# Reading a nanobody interface, replacement by replacement

The starting design is a 121-residue nanobody set against several helices and the N-terminal loop of its target, a carboxymuconolactone decarboxylase-like domain-containing protein.

Target: MSREKTELPKTFVAFSDRFPELQDAHQQLGKVLADAGPLDEKSRALVKLGVCVGAGRESALKSHIRRSLELGITRKEIEHALVLGMNSIGFPATVAAWQWAQEALSKE

Starting nanobody: QWQLVESGGGLVQAGGSLRLSCTASGFTLSFYEMAWYRQTAGNEREWVAFISEEGTTNYAKSVKGRFTISRDNAKNTVYLQMNSLKPEDTAVYYCATLVPLFYDGYDYYYWGQGTPVTVSS

Structure prediction before any mutation:
């Protein structure tokens, strides 16, 4: 499994040291969002994949794919989530996201 | 300052058990997924086990059924219970947390210093 970076970026560390309450609040927001409704952990991960596809965020999509695999979500489930929004975001955007996803999936 | 400290490694005979601990300071462990990796000389780190913030676990095929990852959020600690140890399990064991990227999509692992485990035949 290819992991590109093994140390926290200096800017992340400096920001967290400078604004520790903001860092804590950001982490707490994630917990509040997870608890805000009935979706289970896998369903929430799949929704996040769809959000990343719609937003066109290559690096975020790849990161969420890797996390989805760690949670035990299957390749077929990931690919379904990637294409599910095609009638909302269009064919070219969906194919672009699918291509980015193949890079992350092929490393498994 | 973020810190992850592994402990519990040592020498054990094949078939034996060890329990590794990884204690975090400087951040709240319960907000992060945690993993154990291991490394032998001259090789890349090999993933061993994963636990999500909510307790979902996953294991490498080579250790499934023998190793158990768990967390104790009150103690800010993650554990790896290693049973039925084999000489092939000899390695330096690292705990790690995945720090999701804020904006550019790169994943960063934050690593402990490692604890050595030797399984004699």
């Amino acid at each position: 499994m290819s992991r590109e970076k093994t140390e926290l970026p200096k800017t992340f560390v400096a920001f967290s040291d400078r604004f520790p309450e903001l860092q804590d609040a950001h982490q707490q927001l994630g917990k509040v969002l997870a608890d805000a409704g009935p979706l289970d952990e896998k369903s929430r991960a799949l929704v996040k994949l769809g959000v990343c596809v719609g937003a066109g965020r290559e690096s975020a999509l790849k990161s969420h794919i890797r996390r989805s695999l760690e949670l035990g979500i299957t390749r077929k489930e990931i690919e379904h989530a990637l294409v599910l929004g095609m009638n909302s975001i269009g064919f070219p955007a969906t194919v672009a996201a699918w291509q980015w996803a193949q890079e992350a999936l092929s490393k498994e | 300052q973020w810190q992850l400290v592994e402990s519990g490694g040592g020498l054990v005979q094949a078939g034996g058990s060890l329990r590794l601990s990884c204690t975090a300071s400087g951040f709240t462990l319960s907000f992060y997924e945690m993993a154990w990796y291991r490394q032998t000389a001259g090789n890349e780190r090999e993933w061993v086990a994963f636990i999500s913030e909510e307790g979902t676990t996953n294991y490498a095929k080579s250790v499934k059924g023998r190793f158990t990852i768990s967390r104790d959020n009150a103690k800010n600690t993650v554990y790896l219970q290693m049973n039925s140890l084999k000489p092939e399990d000899t390695a330096v064991y690292y705990c790690a947390t995945l720090v999701p990227l804020f904006y550019d999509g790169y994943d960063y692992y934050y690593w402990g210093q490692g604890t050595p485990v030797t399984v004699s035949s």

Numbering is sequential along each chain, not an antibody scheme. Every structure and effect here is computed by structure prediction, not measured.

Binder Trp2 and Val99 rest on the target's hydrophobic Leu8 and Phe12. Of the binding loops, CDR1 reaches target Gln23, Gln27, Gln28 and Arg67, CDR2 meets target Glu41, Arg44, Glu70 and Leu71, and CDR3 spans from the target's N-terminal loop to its Ser63, Arg66 and Glu70.

## Step 1: D104S

Binder Asp104, in CDR3, only grazes target Ser59. Predicted affinity after D104S is essentially unchanged. Serine grazes the same residue, suggesting that the charge contributes little. The starting design stays.

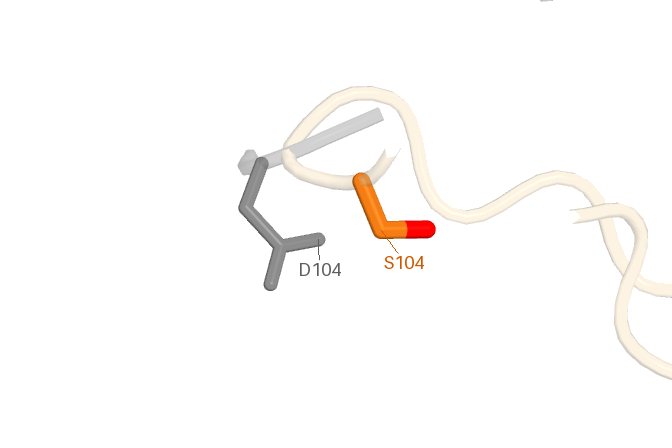
D104S, with the old side chain gray and the new orange; target residues, otherwise blue, are too distant to appear. Each close-up shows one of several predicted models, with close polar atoms joined by dashes; the text follows the consensus of the predictions, so the two can differ.

## Step 2: Y32L, F50K, Y108E

Binder Tyr32 (CDR1) touches target Gln23 and Gln27, Phe50 (CDR2) lies against target Glu70 and Leu71, and Tyr108 (CDR3) against target Lys5 and Pro9. The variant is predicted to be less able to bind and is dropped. It has no reliable pose; losing aromatic packing is a plausible cause, but no replacement can be singled out.

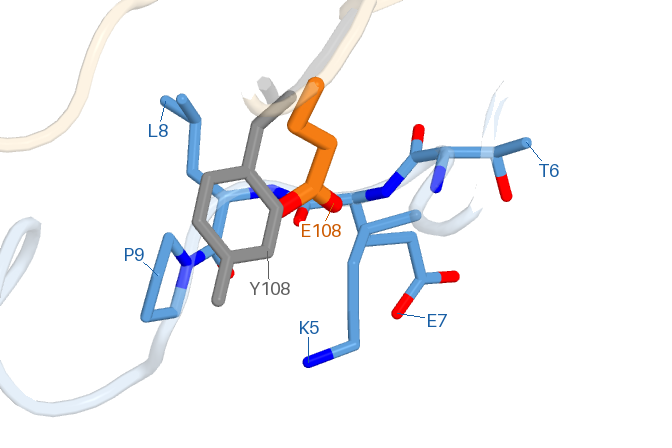
Y108E overlaid on the earlier pose, beside target Lys5 through Pro9.

## Step 3: P100R, F102P

Neither Pro100 nor Phe102, in the binder's CDR3, holds a steady target contact. In modelled binding, the pair makes the binder superior to the best design so far, and both are kept.

Binder Arg100 forms a salt bridge with target Glu70 and leans on target Arg67, despite the target's positive Arg66 nearby. The binder's backbone at Pro102 hydrogen-bonds to target Ser59 and Ala60. Moving the proline may reshape the loop so that it engages.

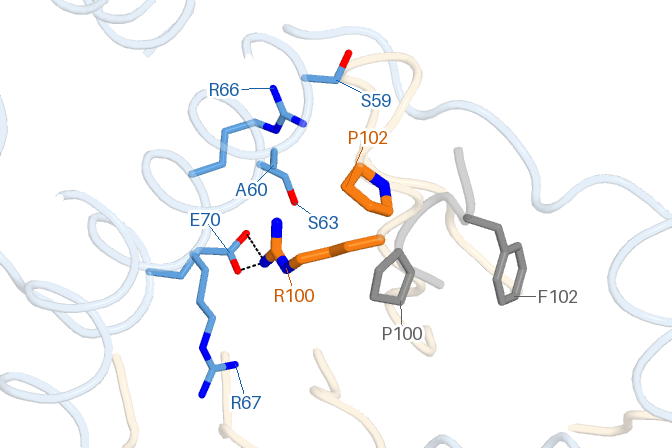
P100R and F102P among target Ser59, Ala60, Ser63, Arg66, Arg67 and Glu70.

## Step 4: E33D

Binder Glu33, in CDR1, forms a salt bridge with target Arg67 close to the target's negative Glu70. Predicted affinity after E33D improves, and the replacement is kept.

Aspartate has the same partners, while binder Phe31 gains target Lys31 and binder Glu53 loses its bridge to target Arg67. The shorter acid may let CDR1 settle more comfortably.

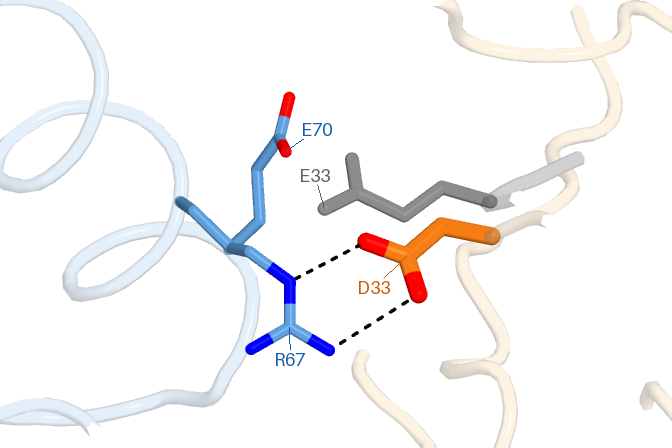
E33D beside target Arg67 and Glu70.

## Step 5: Y32D, S52D, R100Q

Binder Tyr32 now hydrogen-bonds to target Gln27, Ser52 (CDR2) does so to target Glu41, and binder Arg100 pairs with target Glu70. The variant is expected to be far less able to bind and is discarded. It cannot be placed confidently. An acid facing target Glu41 and the loss of arginine's salt bridge could both contribute.

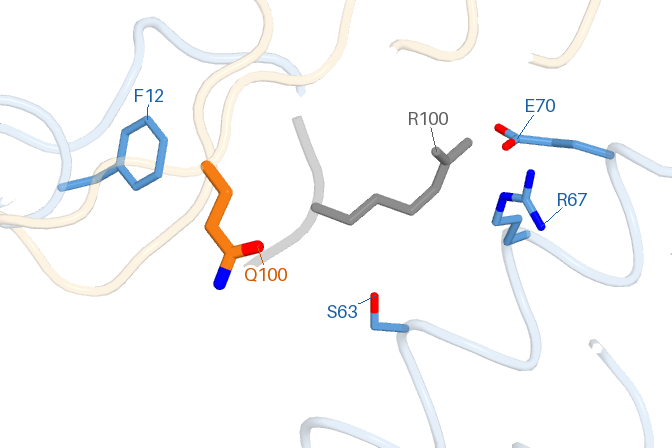
R100Q overlaid on the earlier pose, with target Phe12, Ser63, Arg67 and Glu70.

## Step 6: S52Y, P102Y

Binder Ser52 hydrogen-bonds to target Glu41, while binder Pro102 now only brushes target Ser59 and Ala60. In predicted binding, the pair is far inferior to the best design so far and is dropped. No dependable pose emerges. Either tyrosine might crowd its site, and removing proline might loosen the loop.

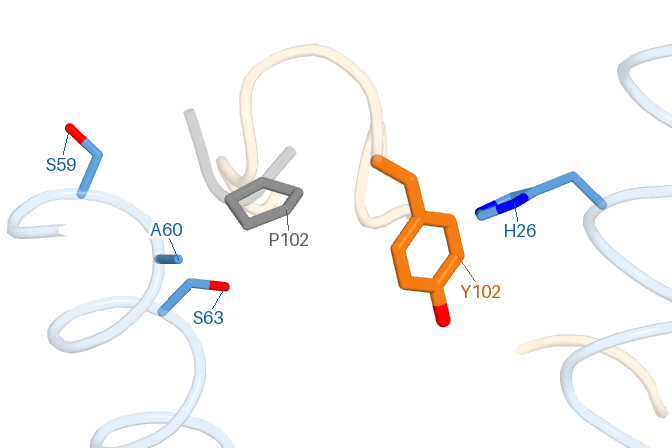
P102Y overlaid on the earlier pose, near target His26, Ser59, Ala60 and Ser63.

## Step 7: E53D, Y103W, Y106S

In CDR2, Glu53 scarcely reaches target Arg67; in CDR3, Tyr103 has no consistent partner and Tyr106 rests on target Glu4. Computed affinity after these replacements improves, and all three carry forward.

Binder Trp103 settles against target Thr11, Phe12 and Phe15, binder Asp53 restores the bridge to target Arg67, and binder Ser106 skims target Ser59. Binder Arg100 shifts from target Glu70 to target Ser63 and His64. Covering an aromatic patch and regaining a charge pair probably help, though their shares cannot be separated.

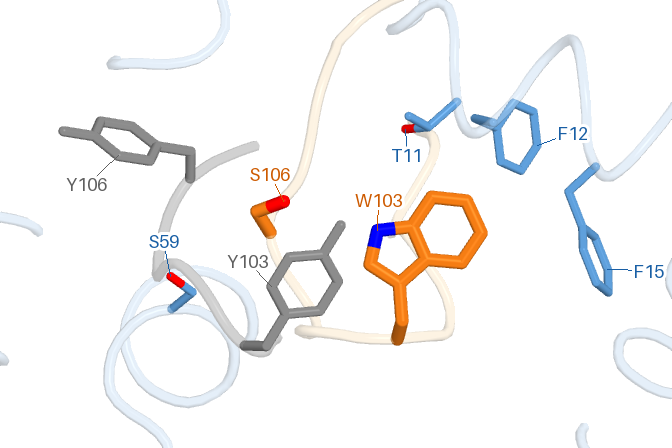
Y103W and Y106S with target Thr11, Phe12, Phe15 and Ser59.

## Step 8: L98Q, R100L

Binder Leu98 (CDR3) grazes target Glu70, and binder Arg100 lies along target Ser63 and His64, hydrogen-bonding to the serine. The variant is predicted to bind about equally well and is not adopted.

Binder Leu100 keeps the packing, and binder Gln98 hydrogen-bonds to the backbone of target Ser63. Bulk may now matter more than charge at position 100, although new hydrogen bonds could mask a loss.

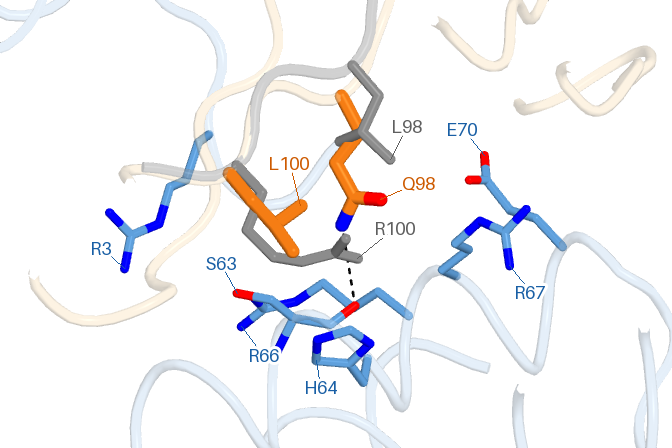
L98Q and R100L near target Ser63, His64, Arg66, Arg67 and Glu70.

## Step 9: R100S

Binder Arg100, against target Ser63 and His64, is now replaced alone. In modelled binding, R100S is inferior to the best design so far, so arginine stays.

Binder Ser100 hydrogen-bonds to target His26 and, through its backbone, to target Gln23 and Gln27. The earlier packing disappears, as do the links from binder Asp53 to target Arg67 and binder Asp107 to target Ser63. Serine seems too small to maintain that arrangement.

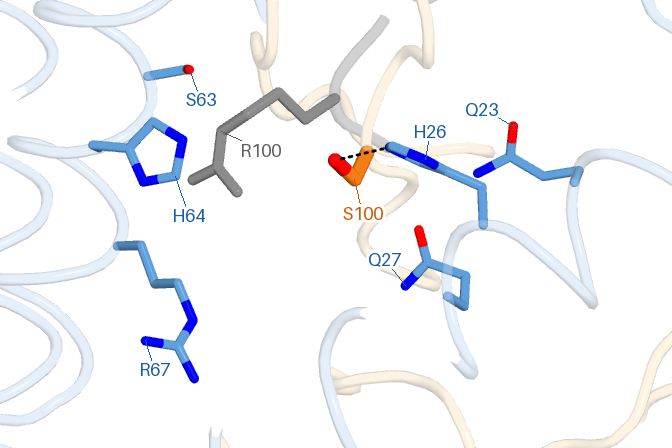
R100S with target Gln23, His26, Gln27, Ser63, His64 and Arg67.

## Step 10: S52D, G105F, D107E

Binder Ser52 hydrogen-bonds to target Glu41. In CDR3, Gly105 skims target Ser59, Ala60 and Ser63, while Asp107 hydrogen-bonds to target Ser63 and pairs with target Arg66. Predicted affinity after these replacements falls sharply, and none is kept. The pose is uncertain, so repulsion at binder position 52 and crowding at 105 are only possibilities.

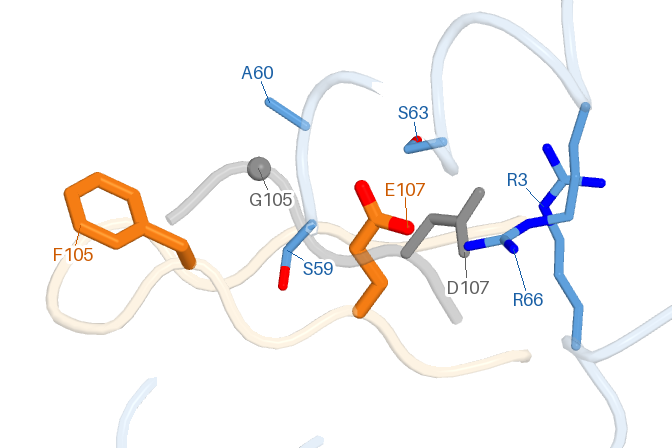
G105F and D107E overlaid on the earlier pose, near target Ser59, Ala60, Ser63 and Arg66.

## Step 11: F50Y, L101I

Binder Phe50 rests on target Glu70 and Leu71, and Leu101 (CDR3) on target Pro9 and Phe12. The variant is expected to bind less well and is set aside. Both new residues keep those partners, and binder Asp33 now sits near the like-charged target Glu70. The contacts do not clearly explain the loss.

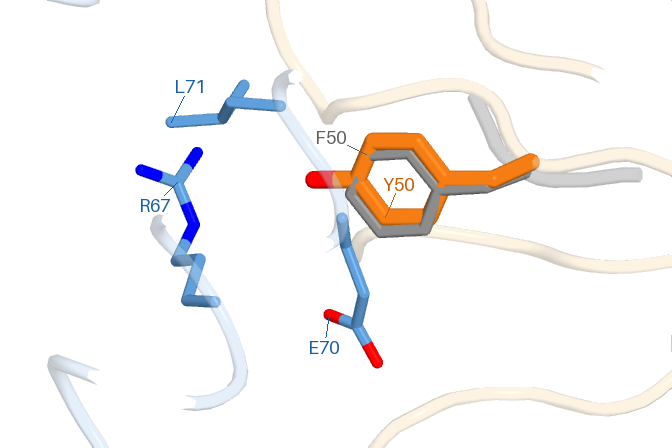
F50Y beside target Arg67, Glu70 and Leu71.

## Step 12: F31L, E54Y, D107W

Binder Phe31 (CDR1) lies on target Gln27 and Gln28, Glu54 (CDR2) pairs with target Arg44 beside target Glu41, and binder Asp107 holds target Ser63 and Arg66. In predicted binding, the variant is on par with the best design so far, which stays.

Binder Leu31 retains target Gln27, binder Tyr54 reaches target Ala34 and Asp35, and binder Trp107 spreads over target Ser63, His64 and Arg67. New packing and hydrogen bonds may roughly offset the lost salt bridges.

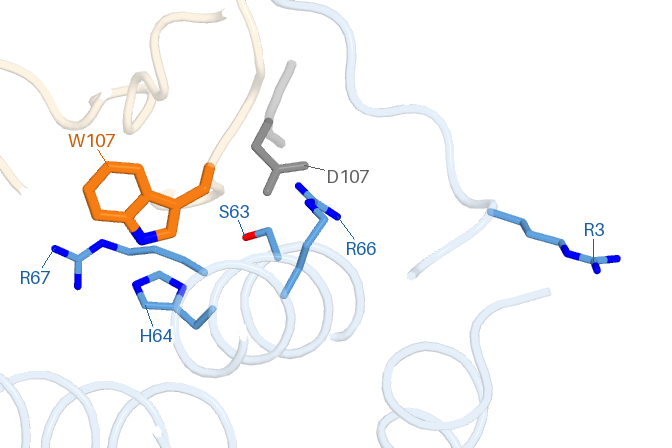
D107W among target Arg3, Ser63, His64, Arg66 and Arg67.

## Step 13: D33R

Binder Asp33 forms a salt bridge with target Arg67. Computed affinity after D33R is greatly reduced, so aspartate stays.

Binder Arg33 pairs with target Glu70 but presses against the positive target Arg67, which also loses its bridge to binder Asp53. Satisfying that target arginine appears to matter much more than satisfying the nearby glutamate.

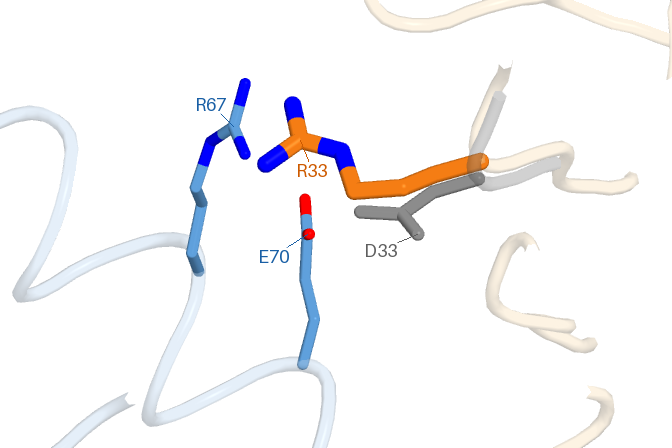
D33R beside target Arg67 and Glu70.

## Step 14: V99M, S106T

In CDR3, Val99 sits on target Leu8 and Phe12, and Ser106 brushes target Ser59. The variant is predicted to be less able to bind and is dropped.

Binder Met99 keeps only target Phe12, which binder Pro102 no longer touches, and binder Thr106 grazes target Arg66. The longer methionine may disturb the hydrophobic cluster, though threonine could share the responsibility.

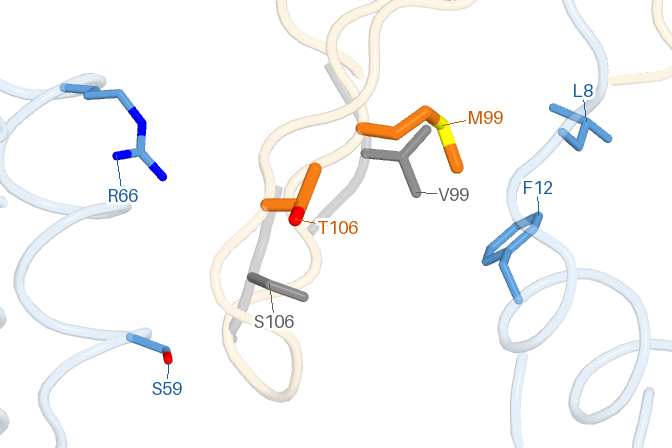
V99M and S106T with target Leu8, Phe12, Ser59 and Arg66.

## Step 15: S52D, T56S, L98T

In CDR2, Ser52 and Thr56 both hydrogen-bond to target Glu41, and the threonine also touches target Leu71. Binder Leu98 hardly reaches target Glu70. In modelled binding, the variant is far inferior to the best design so far and is discarded.

No trustworthy pose results. Every variant replacing binder Ser52 has fared this way, suggesting that a small hydrogen-bond donor suits target Glu41, although other replacements were always present.

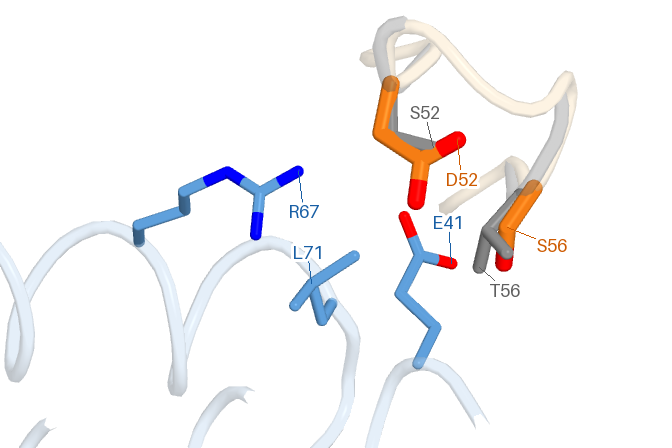
S52D and T56S overlaid on the earlier pose, near target Glu41, Arg67 and Leu71.

## Step 16: L101I

Binder Leu101 rests on target Pro9 and Phe12. Predicted affinity after L101I alone is about the same, and leucine stays. The similarly sized isoleucine keeps both contacts. This points to F50Y, alone or in combination, as the likely liability in step 11, perhaps because its added hydroxyl fits poorly.

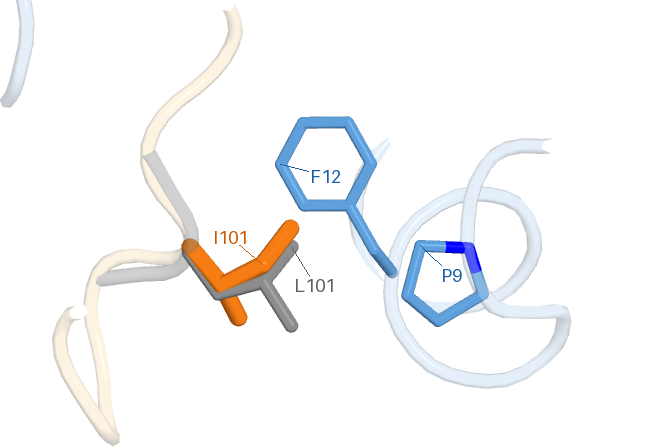
L101I beside target Pro9 and Phe12.

## What this target wants from a binder

The best design carries E33D, E53D, P100R, F102P, Y103W and Y106S. It is predicted to bind far better than the start, with a confidently modelled interface.

Final nanobody: QWQLVESGGGLVQAGGSLRLSCTASGFTLSFYDMAWYRQTAGNEREWVAFISDEGTTNYAKSVKGRFTISRDNAKNTVYLQMNSLKPEDTAVYYCATLVRLPWDGSDYYYWGQGTPVTVSS

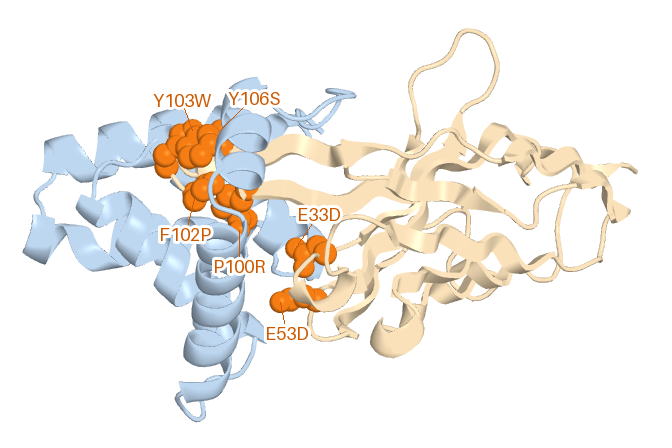
The final complex, with the target pale blue, the binder pale orange and the replaced side chains as orange spheres.

The predictions favor hydrophobic cover for target Leu8, Pro9, Phe12 and Phe15, supplied by binder Trp2, Val99, Pro102, Trp103 and either leucine or isoleucine at 101. Binder position 100 seems to need enough bulk to lie along target Ser63 and His64.

They also favor short acids facing target Arg67, most clearly binder Asp33 and possibly Asp53. Small hydroxyl side chains at binder positions 52 and 56 appear to suit target Glu41, as binder Phe50 suits target Glu70 and Leu71. Binder positions 31, 54 and 107 tolerate a joint change, and 104 accepts serine.

The predictions argue most directly against arginine at binder position 33 and serine at 100. Combined replacements also caution against acidic or bulky residues at 52, tyrosine at 50, methionine at 99, and stripping several interface aromatics at once.